Nanobody substitutions at the surface of a HicA family toxin

The surface our binder covers is a stretch of beta strands, the loops around them and one side of a neighboring helix. It offers aromatic and aliphatic side chains to pack against, along with exposed backbone for hydrogen bonding. It belongs to our target, a HicA family toxin from a type II toxin-antitoxin system, and the binder is a nanobody.

Here is the target: MAELSPVSWTNLVKGLRKLGFDGPYQGGKHPYMIKGSLVLTIPNPHRGDIGVALLSRILRQAGVTKEEWLER

And here is the starting nanobody: QVQLVESGGGVVQPGRSLRLSCAASGFTFDYPFMGWYRQAPGKQRELVASIITEVDKTNYADSVKGRFTISRDNSKNTMYLQMNSLKPEDTAVYYCAKVRLRGVLRNETYWGQGTQVTVSS

Backbone model:
């Protein structure tokens, strides 16, 4: 079974766009992306990778399975 | 607190038009996403039209494109849904909603109570 790996902020955004998310938009304190009626706030850009734990939570709220993410 | 109140629903014949309004009362927040949803009996609530307020980008469900138009007043307290060429399949309770961002992976959605739209002979 393939496992989730940390990703850069840029690759998170690119991956979510491939999966149908629009954005990112600036927002107040945090950027957000939108798919249909789903509004997903994401972390601010930073130099380090987004770790697997946070990525897993992001994907869950995005309605994206691990398989969909890995095959994106 | 924030309350959203829909108005403008009613019973109309096919082919007619209705204009829904969504007025807000209470405190006003920035709402990056707002829209109209509808729910027919026995069906799940679905997004009909939306605005991404930062860029005034609108989106519509395929079933209403070309017939419905979402807009808002410059005062920013009222959102509208112009519904033209109404069909029986548009029969539903219509809800307005506004989304406020509270942090990473956190947002809040404020809902109105709904207004009934019935399209029948």

Every structure and outcome here is computed by a model, and none is measured in a lab. Residues are numbered sequentially along each chain, with no antibody numbering scheme.

At the start, the binder's CDR1 lies across the target's strands, CDR2 sits by the loop carrying target Tyr25, and CDR3 runs past target Thr41 toward the helix. Each trial modifies the best design so far, which we call the working design, and is compared with it.

Trial 1. Our calculations indicate that Ile52Arg/Leu101Tyr strongly disfavors complex formation. In the working design, binder Ile52 in CDR2 rests against target Tyr25 and Ile34, and binder Leu101 in CDR3 against target Tyr32 and Thr41. The variant cannot be placed reliably on the target. Larger, more polar side chains may fit these spots poorly, but we cannot say which substitution is responsible.

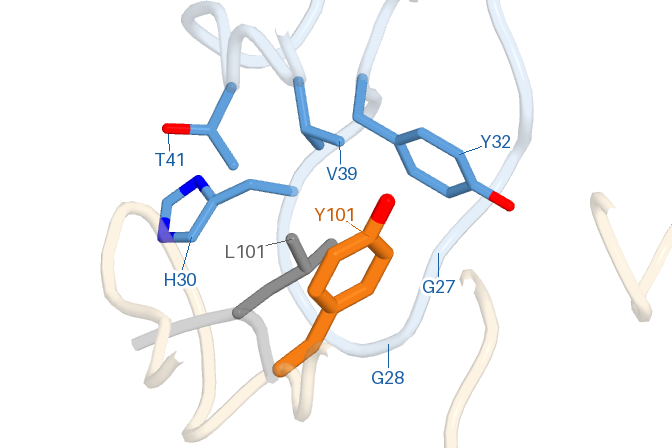
Leu101Tyr is laid onto the earlier design's pose, with the old side chain gray, the new one orange and target residues, including His30, Tyr32 and Thr41, blue. These views use one predicted model apiece and draw its polar contacts as dashes; only those that persist from model to model count as bonds in the text.

Trial 2. Carrying Val104Tyr/Arg106Lys, the nanobody is predicted to be a weaker binder than the working design. In CDR3, the tyrosine keeps valine's contacts with target His30, Ile42 and Pro43, and adds Thr41 and Leu54. However, binder position 106 loses its backbone hydrogen bond to target Thr41, and binder Leu105 comes away from target Ile58. The new packing may come at the expense of how the loop sits.

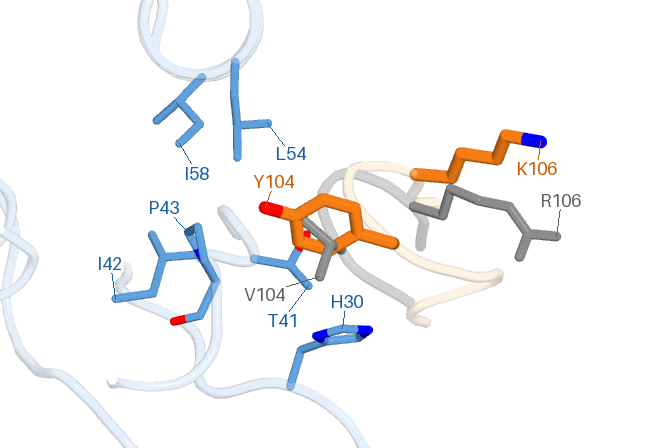
Val104Tyr/Arg106Lys appears with target His30, Thr41, Ile42, Pro43, Leu54 and Ile58.

Trial 3. With Val104Tyr alone, the variant's predicted affinity decreases. The ring still touches target His30, Ile42 and Pro43 and reaches Leu54, so the tyrosine is costly even without the lysine. No lost contact explains this, though we might infer that the site suits a compact side chain.

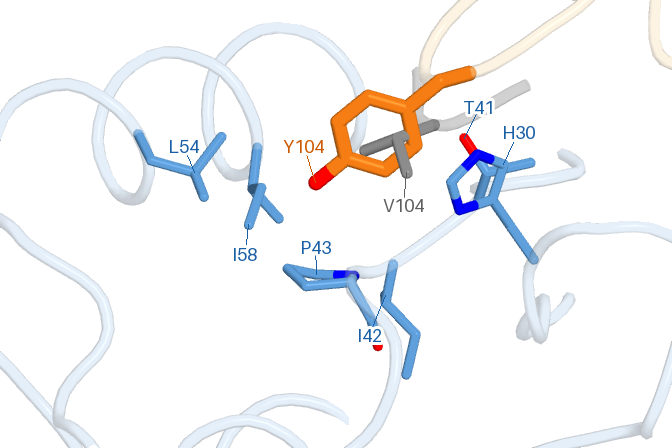
Val104Tyr is shown among target His30, Ile42, Pro43 and Leu54.

Trial 4. If you make Phe33Leu/Glu54Ser, modelled binding goes down. In CDR1, leucine retains the packing against target Ile34 and Val39 but loses Ser37. In CDR2, binder Glu54 lies against target Tyr25 and Gln26 and hydrogen bonds to Tyr32 and the backbone of Gln26 and Gly27, whereas serine only grazes the area. Its shorter reach is a plausible cause, although the pair is not separated.

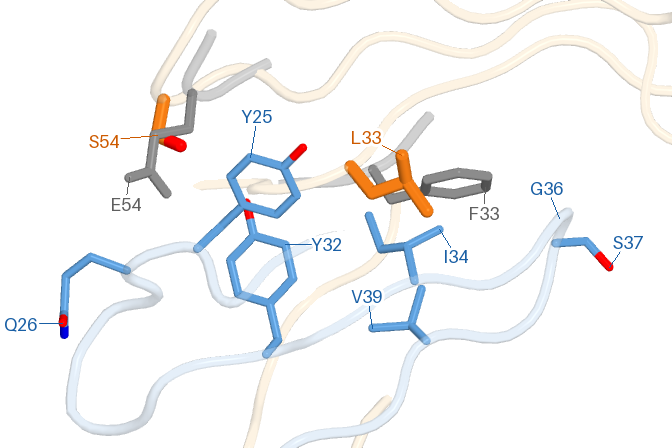
Phe33Leu/Glu54Ser is drawn with target Tyr25, Gln26, Tyr32, Ile34 and Val39.

Trial 5. In silico, Phe33Ile should leave affinity about the same. Isoleucine holds on to target Ile34 and Val39 and trades Ser37 for Tyr32. This hydrophobic patch apparently does not require an aromatic partner. With no gain, the working design keeps its phenylalanine.

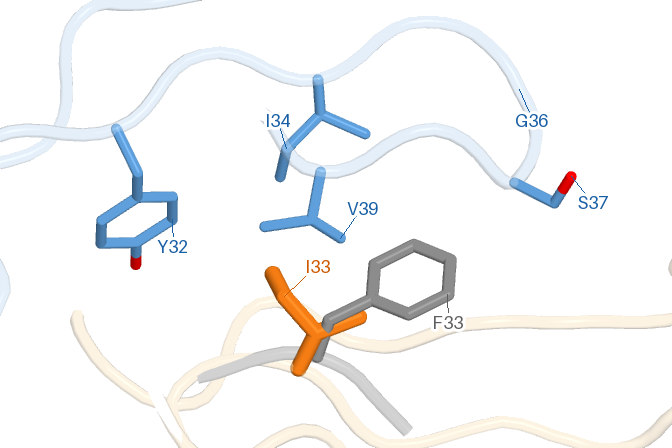
Phe33Ile appears beside target Tyr32, Ile34, Ser37 and Val39.

Trial 6. Our calculations indicate that Pro32Met disfavors complex formation. Binder Pro32 in CDR1 leans on target Tyr32, and with methionine there the model settles on no dependable arrangement. Exchanging a rigid ring for a long, flexible chain may be costly in these particular surroundings, but we have no new contacts to check that against.

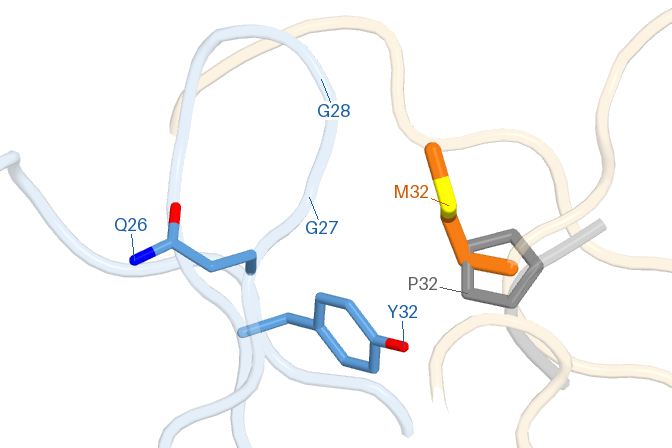
Pro32Met is shown near target Gln26, Gly27, Gly28 and Tyr32.

Trial 7. Carrying Phe33Val/Leu101Ile, the nanobody is expected to bind much like the working design. Valine still covers target Ile34 and Val39, though not Ser37, and isoleucine meets target Tyr32 and Thr41 just as leucine does. Preserving hydrophobic character seems sufficient here, and neither substitution is carried forward.

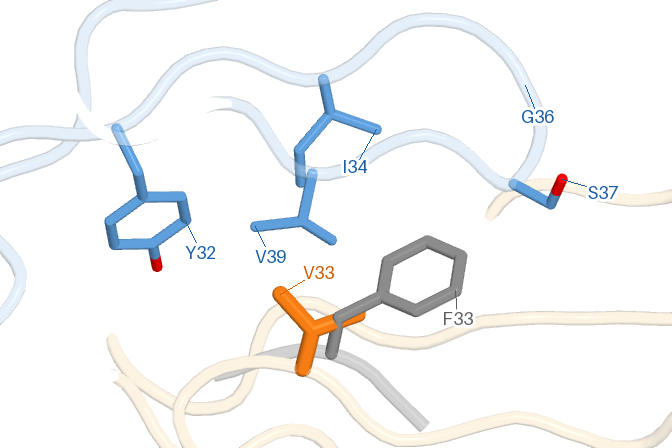
Phe33Val is drawn with target Tyr32, Ile34, Ser37 and Val39.

Trial 8. The Phe33Tyr/Arg102Ile variant's computed affinity is roughly maintained. Tyrosine keeps phenylalanine's packing and adds a hydrogen bond to the backbone of target Gly36, while binder position 102 makes no lasting contact either way. The new bond may do little more than replace one with water. We still have our starting sequence as the working design.

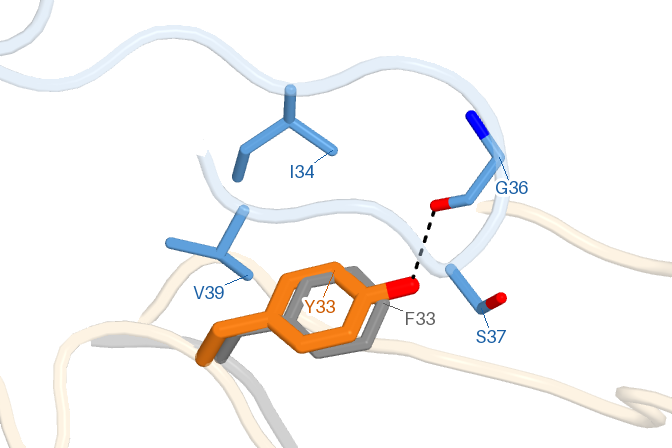
Phe33Tyr appears with target Ile34, Gly36, Ser37 and Val39.

Trial 9. If you make Val99Met/Asn107Trp, predicted binding goes down sharply. Both original CDR3 residues meet target Val39, with binder Val99 packing against it and binder Asn107 hydrogen bonding to its backbone. The variant has no trustworthy placement. Enlarging both side chains around the same target residue may crowd the strand.

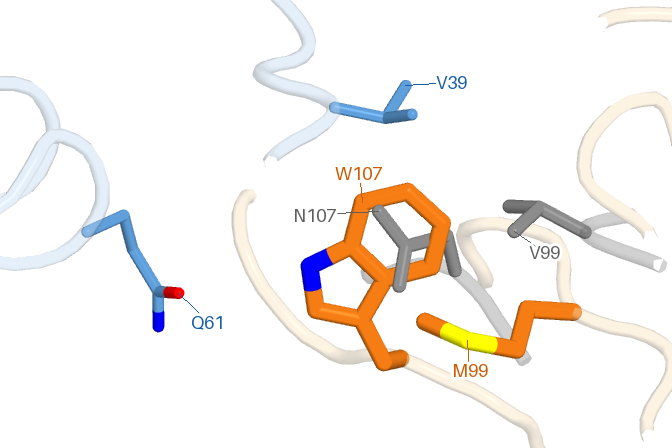
Val99Met/Asn107Trp is shown with target Val39 and Gln61.

Trial 10. In silico, Lys57Arg/Val104Gln should lower affinity. The arginine in CDR2 preserves the salt bridge to target Asp22 and adds a hydrogen bond to target Tyr25. The glutamine touches target His30 and bonds to it through its own backbone, but gives up Ile42 and Pro43. Losing that hydrophobic packing is the likelier cost, though neither substitution is tested alone.

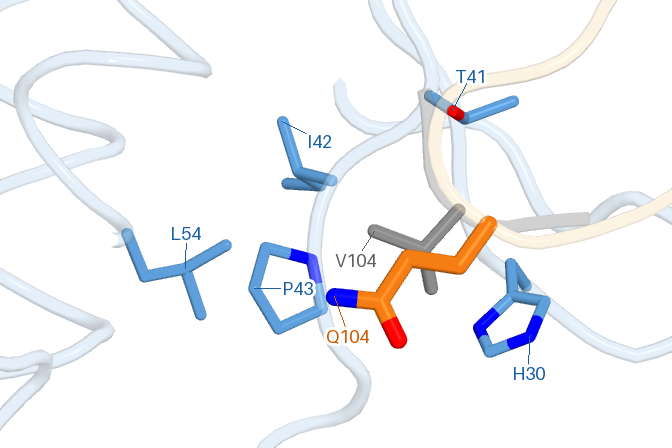
Val104Gln is drawn near target His30, Thr41, Ile42 and Pro43.

Trial 11. Our calculations indicate that Pro32Met/Leu101Asp favors complex formation, and it becomes the working design. Binder Asp101 leaves leucine's place against target Tyr32 and Thr41 to lie against His30, hydrogen bonding to its side chain and to the backbone of Lys29 and His30. Binder Met32 now spreads over target Gly27, Tyr32, Val39 and Thr41, and its backbone bonds to that tyrosine. Meanwhile, binder Glu54 loses its bonds to target Gly27 and Tyr32. Remember that methionine alone is unfavorable. A reasonable inference is that aspartate both anchors the target's loop and frees room for methionine.

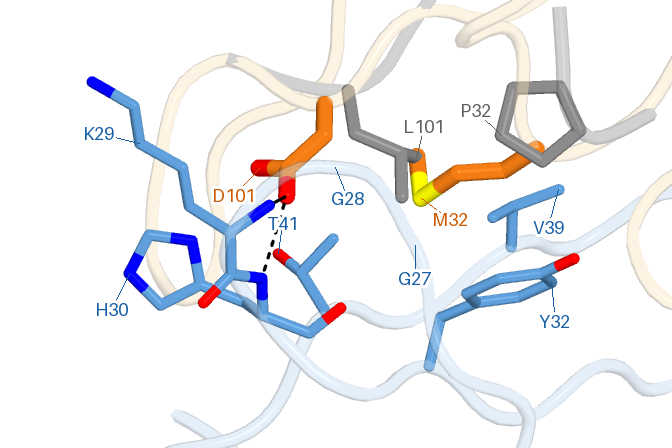
Pro32Met/Leu101Asp appears with target Lys29, His30, Tyr32, Val39 and Thr41.

Trial 12. Carrying Val104Ile/Arg106Gly, the nanobody is predicted to be a much weaker binder than the new working design. Binder Val104 normally nestles against target His30, Ile42 and Pro43, and the backbone of binder Arg106 bonds to target Thr41. The variant's position is too uncertain to read contacts from. Glycine may loosen the loop, isoleucine may crowd it, or both.

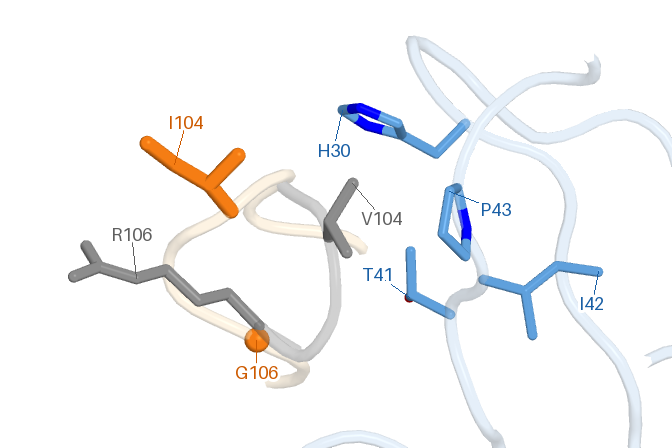
Val104Ile/Arg106Gly is shown with target His30, Thr41, Ile42 and Pro43.

Trial 13. The Met32Glu/Phe33Leu variant's modelled affinity decreases greatly, and no convincing complex emerges. In the working design, these CDR1 residues cover a largely nonpolar patch that includes target Tyr32, Ile34 and Val39. Burying a carboxylate there would probably be expensive, but the leucine may contribute too.

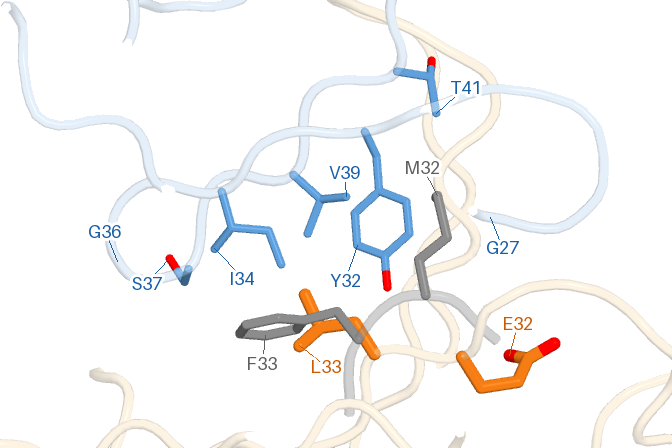
Met32Glu/Phe33Leu is laid onto the earlier design's pose, beside target Tyr32, Ile34, Val39 and Thr41.

Trial 14. If you make Asp30Phe/Met32Ile, computed binding more or less stays put. Binder position 30, previously without a stable contact, now touches target Gly27. Isoleucine retains methionine's contacts except for target Thr41. A gain may offset a loss, or neither may matter much, and the working design is unchanged.

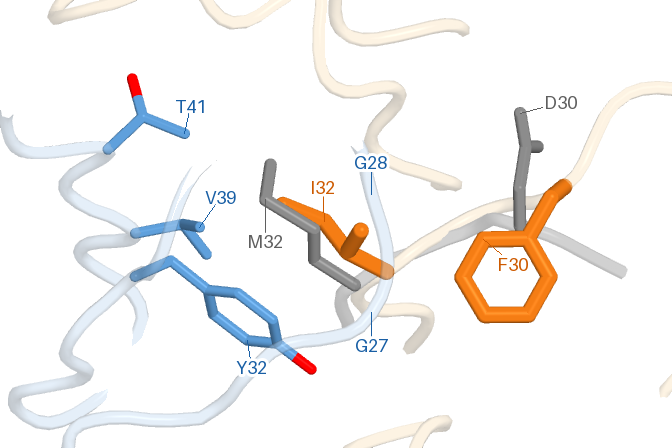
Asp30Phe/Met32Ile is drawn with target Gly27, Tyr32, Val39 and Thr41.

Trial 15. In silico, Phe33Ile should greatly lower the affinity of the present working design. Phenylalanine lies on target Ile34 and Val39, while the isoleucine variant finds no clear seat. The same substitution is neutral in trial 5, so its effect depends on Pro32Met/Leu101Asp. Perhaps CDR1 is less forgiving without its proline.

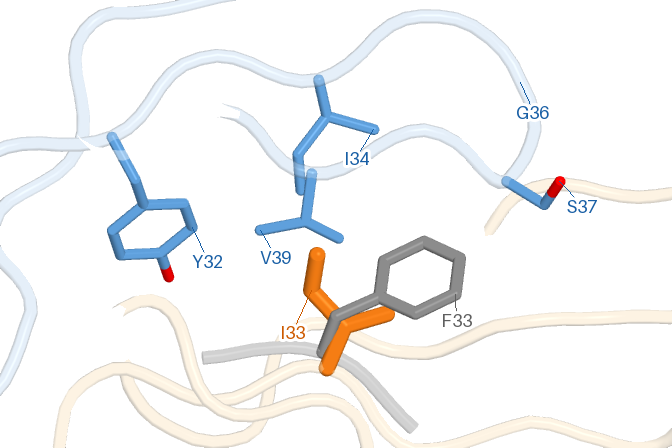
Phe33Ile is laid onto the earlier design's pose, near target Tyr32, Ile34 and Val39.

Trial 16. Our calculations indicate that Phe33Ile/Met34Glu favors complex formation, and both substitutions are carried forward. Binder Ile33 touches target Ile34 but loses Val39, and binder position 34 has no persistent target contact before or after. Comparison with trial 15 shows that glutamate makes the difference when isoleucine is present. The contacts do not explain why, although an indirect effect on the shape of CDR1 is possible.

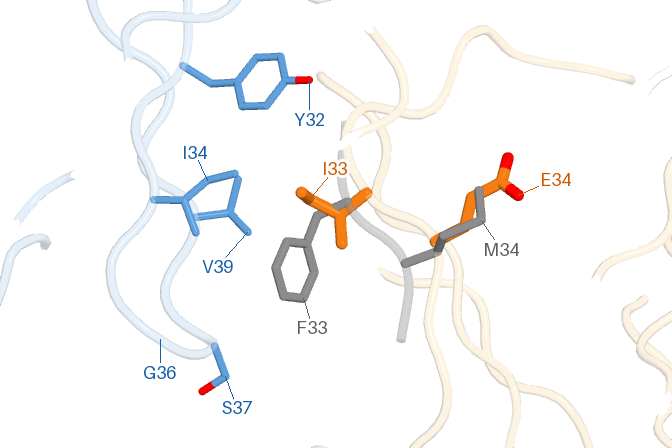
Phe33Ile/Met34Glu appears with target Tyr32, Ile34, Ser37 and Val39.

Trial 17. Carrying Asn107Val, the nanobody is expected to be a stronger binder, and the valine joins the working design. It gives up asparagine's hydrogen bond to the backbone of target Val39 and only brushes Val39 and Thr41. Elsewhere, binder Ile33 gains contact with target Val39. The benefit may therefore be indirect, with the loops settling better over the hydrophobic strand.

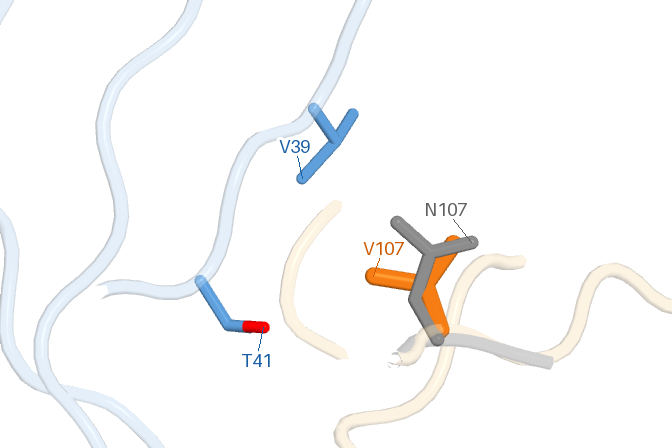
Asn107Val is shown beside target Val39 and Thr41.

Trial 18. The Gly103Gln variant's predicted affinity decreases steeply. The backbone at this CDR3 position hydrogen bonds to target Thr41 with either residue, so the contacts offer no explanation. Glycine can adopt backbone angles that strain other residues, and this loop may depend on that freedom.

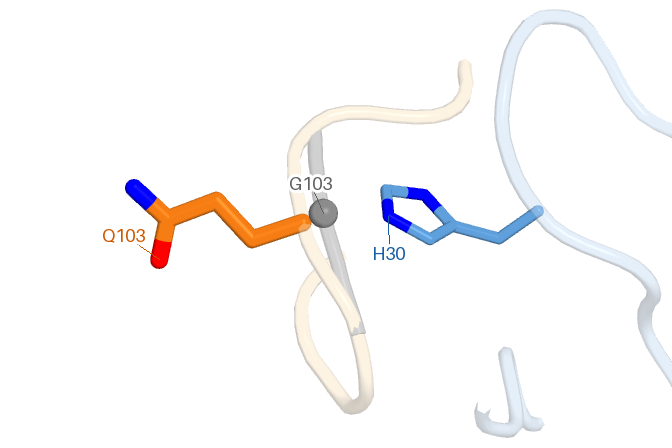
Gly103Gln is drawn next to target His30.

Trial 19. If you make Arg106Asn, modelled binding stays about where it is. Asparagine preserves the hydrogen bond from the binder's backbone to target Thr41, which suggests that the main chain matters more here than arginine's charge. The working design keeps arginine.

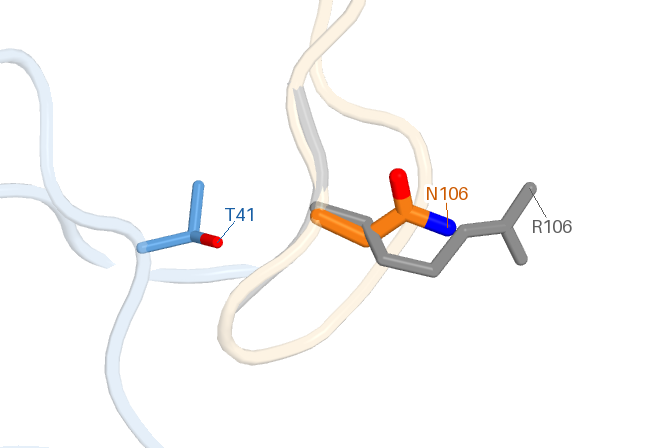
Arg106Asn appears alongside target Thr41.

The best design overall is the one from trial 17, carrying Pro32Met/Phe33Ile/Met34Glu/Leu101Asp/Asn107Val. It is predicted to bind far better than the starting nanobody, and its interface is modelled with confidence.

Here is its sequence: QVQLVESGGGVVQPGRSLRLSCAASGFTFDYMIEGWYRQAPGKQRELVASIITEVDKTNYADSVKGRFTISRDNSKNTMYLQMNSLKPEDTAVYYCAKVRDRGVLRVETYWGQGTQVTVSS

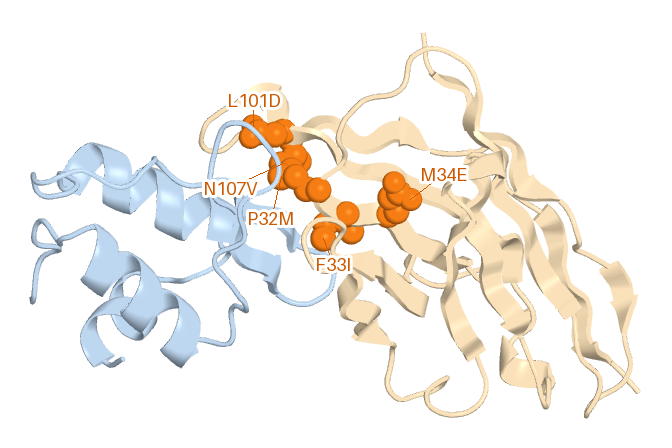
The whole final complex shows the target in pale blue and the binder in pale orange, with side chains that differ from the start as orange spheres.

So what does this target want from a binder? The predictions favor a CDR3 whose backbone hydrogen bonds to target Thr41 from binder positions 103, 105 and 106. They favor glycine at 103 and a compact valine at 104, against target His30, Ile42 and Pro43. Binder Leu105, never varied, supplies the packing on the helix. Near target Val39, the binder retains Val99 and does better with valine than asparagine at 107.

Across the strands, the predictions favor hydrophobic side chains at binder positions 32 and 33, with suitable partners. Binder Met32 goes with Asp101, which engages the target's Lys29 and His30, and in that setting binder Ile33 goes with Glu34. In CDR2, the favored design keeps Ile52 and Val55 against target Tyr25, Glu54 reaching the backbone of target Gln26, and Lys57 paired with target Asp22.

The predictions argue against tyrosine at binder position 104 and glutamine at 103. Less certainly, because these come only in pairs, they discourage extra bulk at 99 and 107, arginine at 52, tyrosine at 101, serine at 54, glutamate at 32, glutamine or isoleucine at 104 and glycine at 106. Above all, they favor judging each side chain together with its neighbors, since an added contact need not improve predicted binding.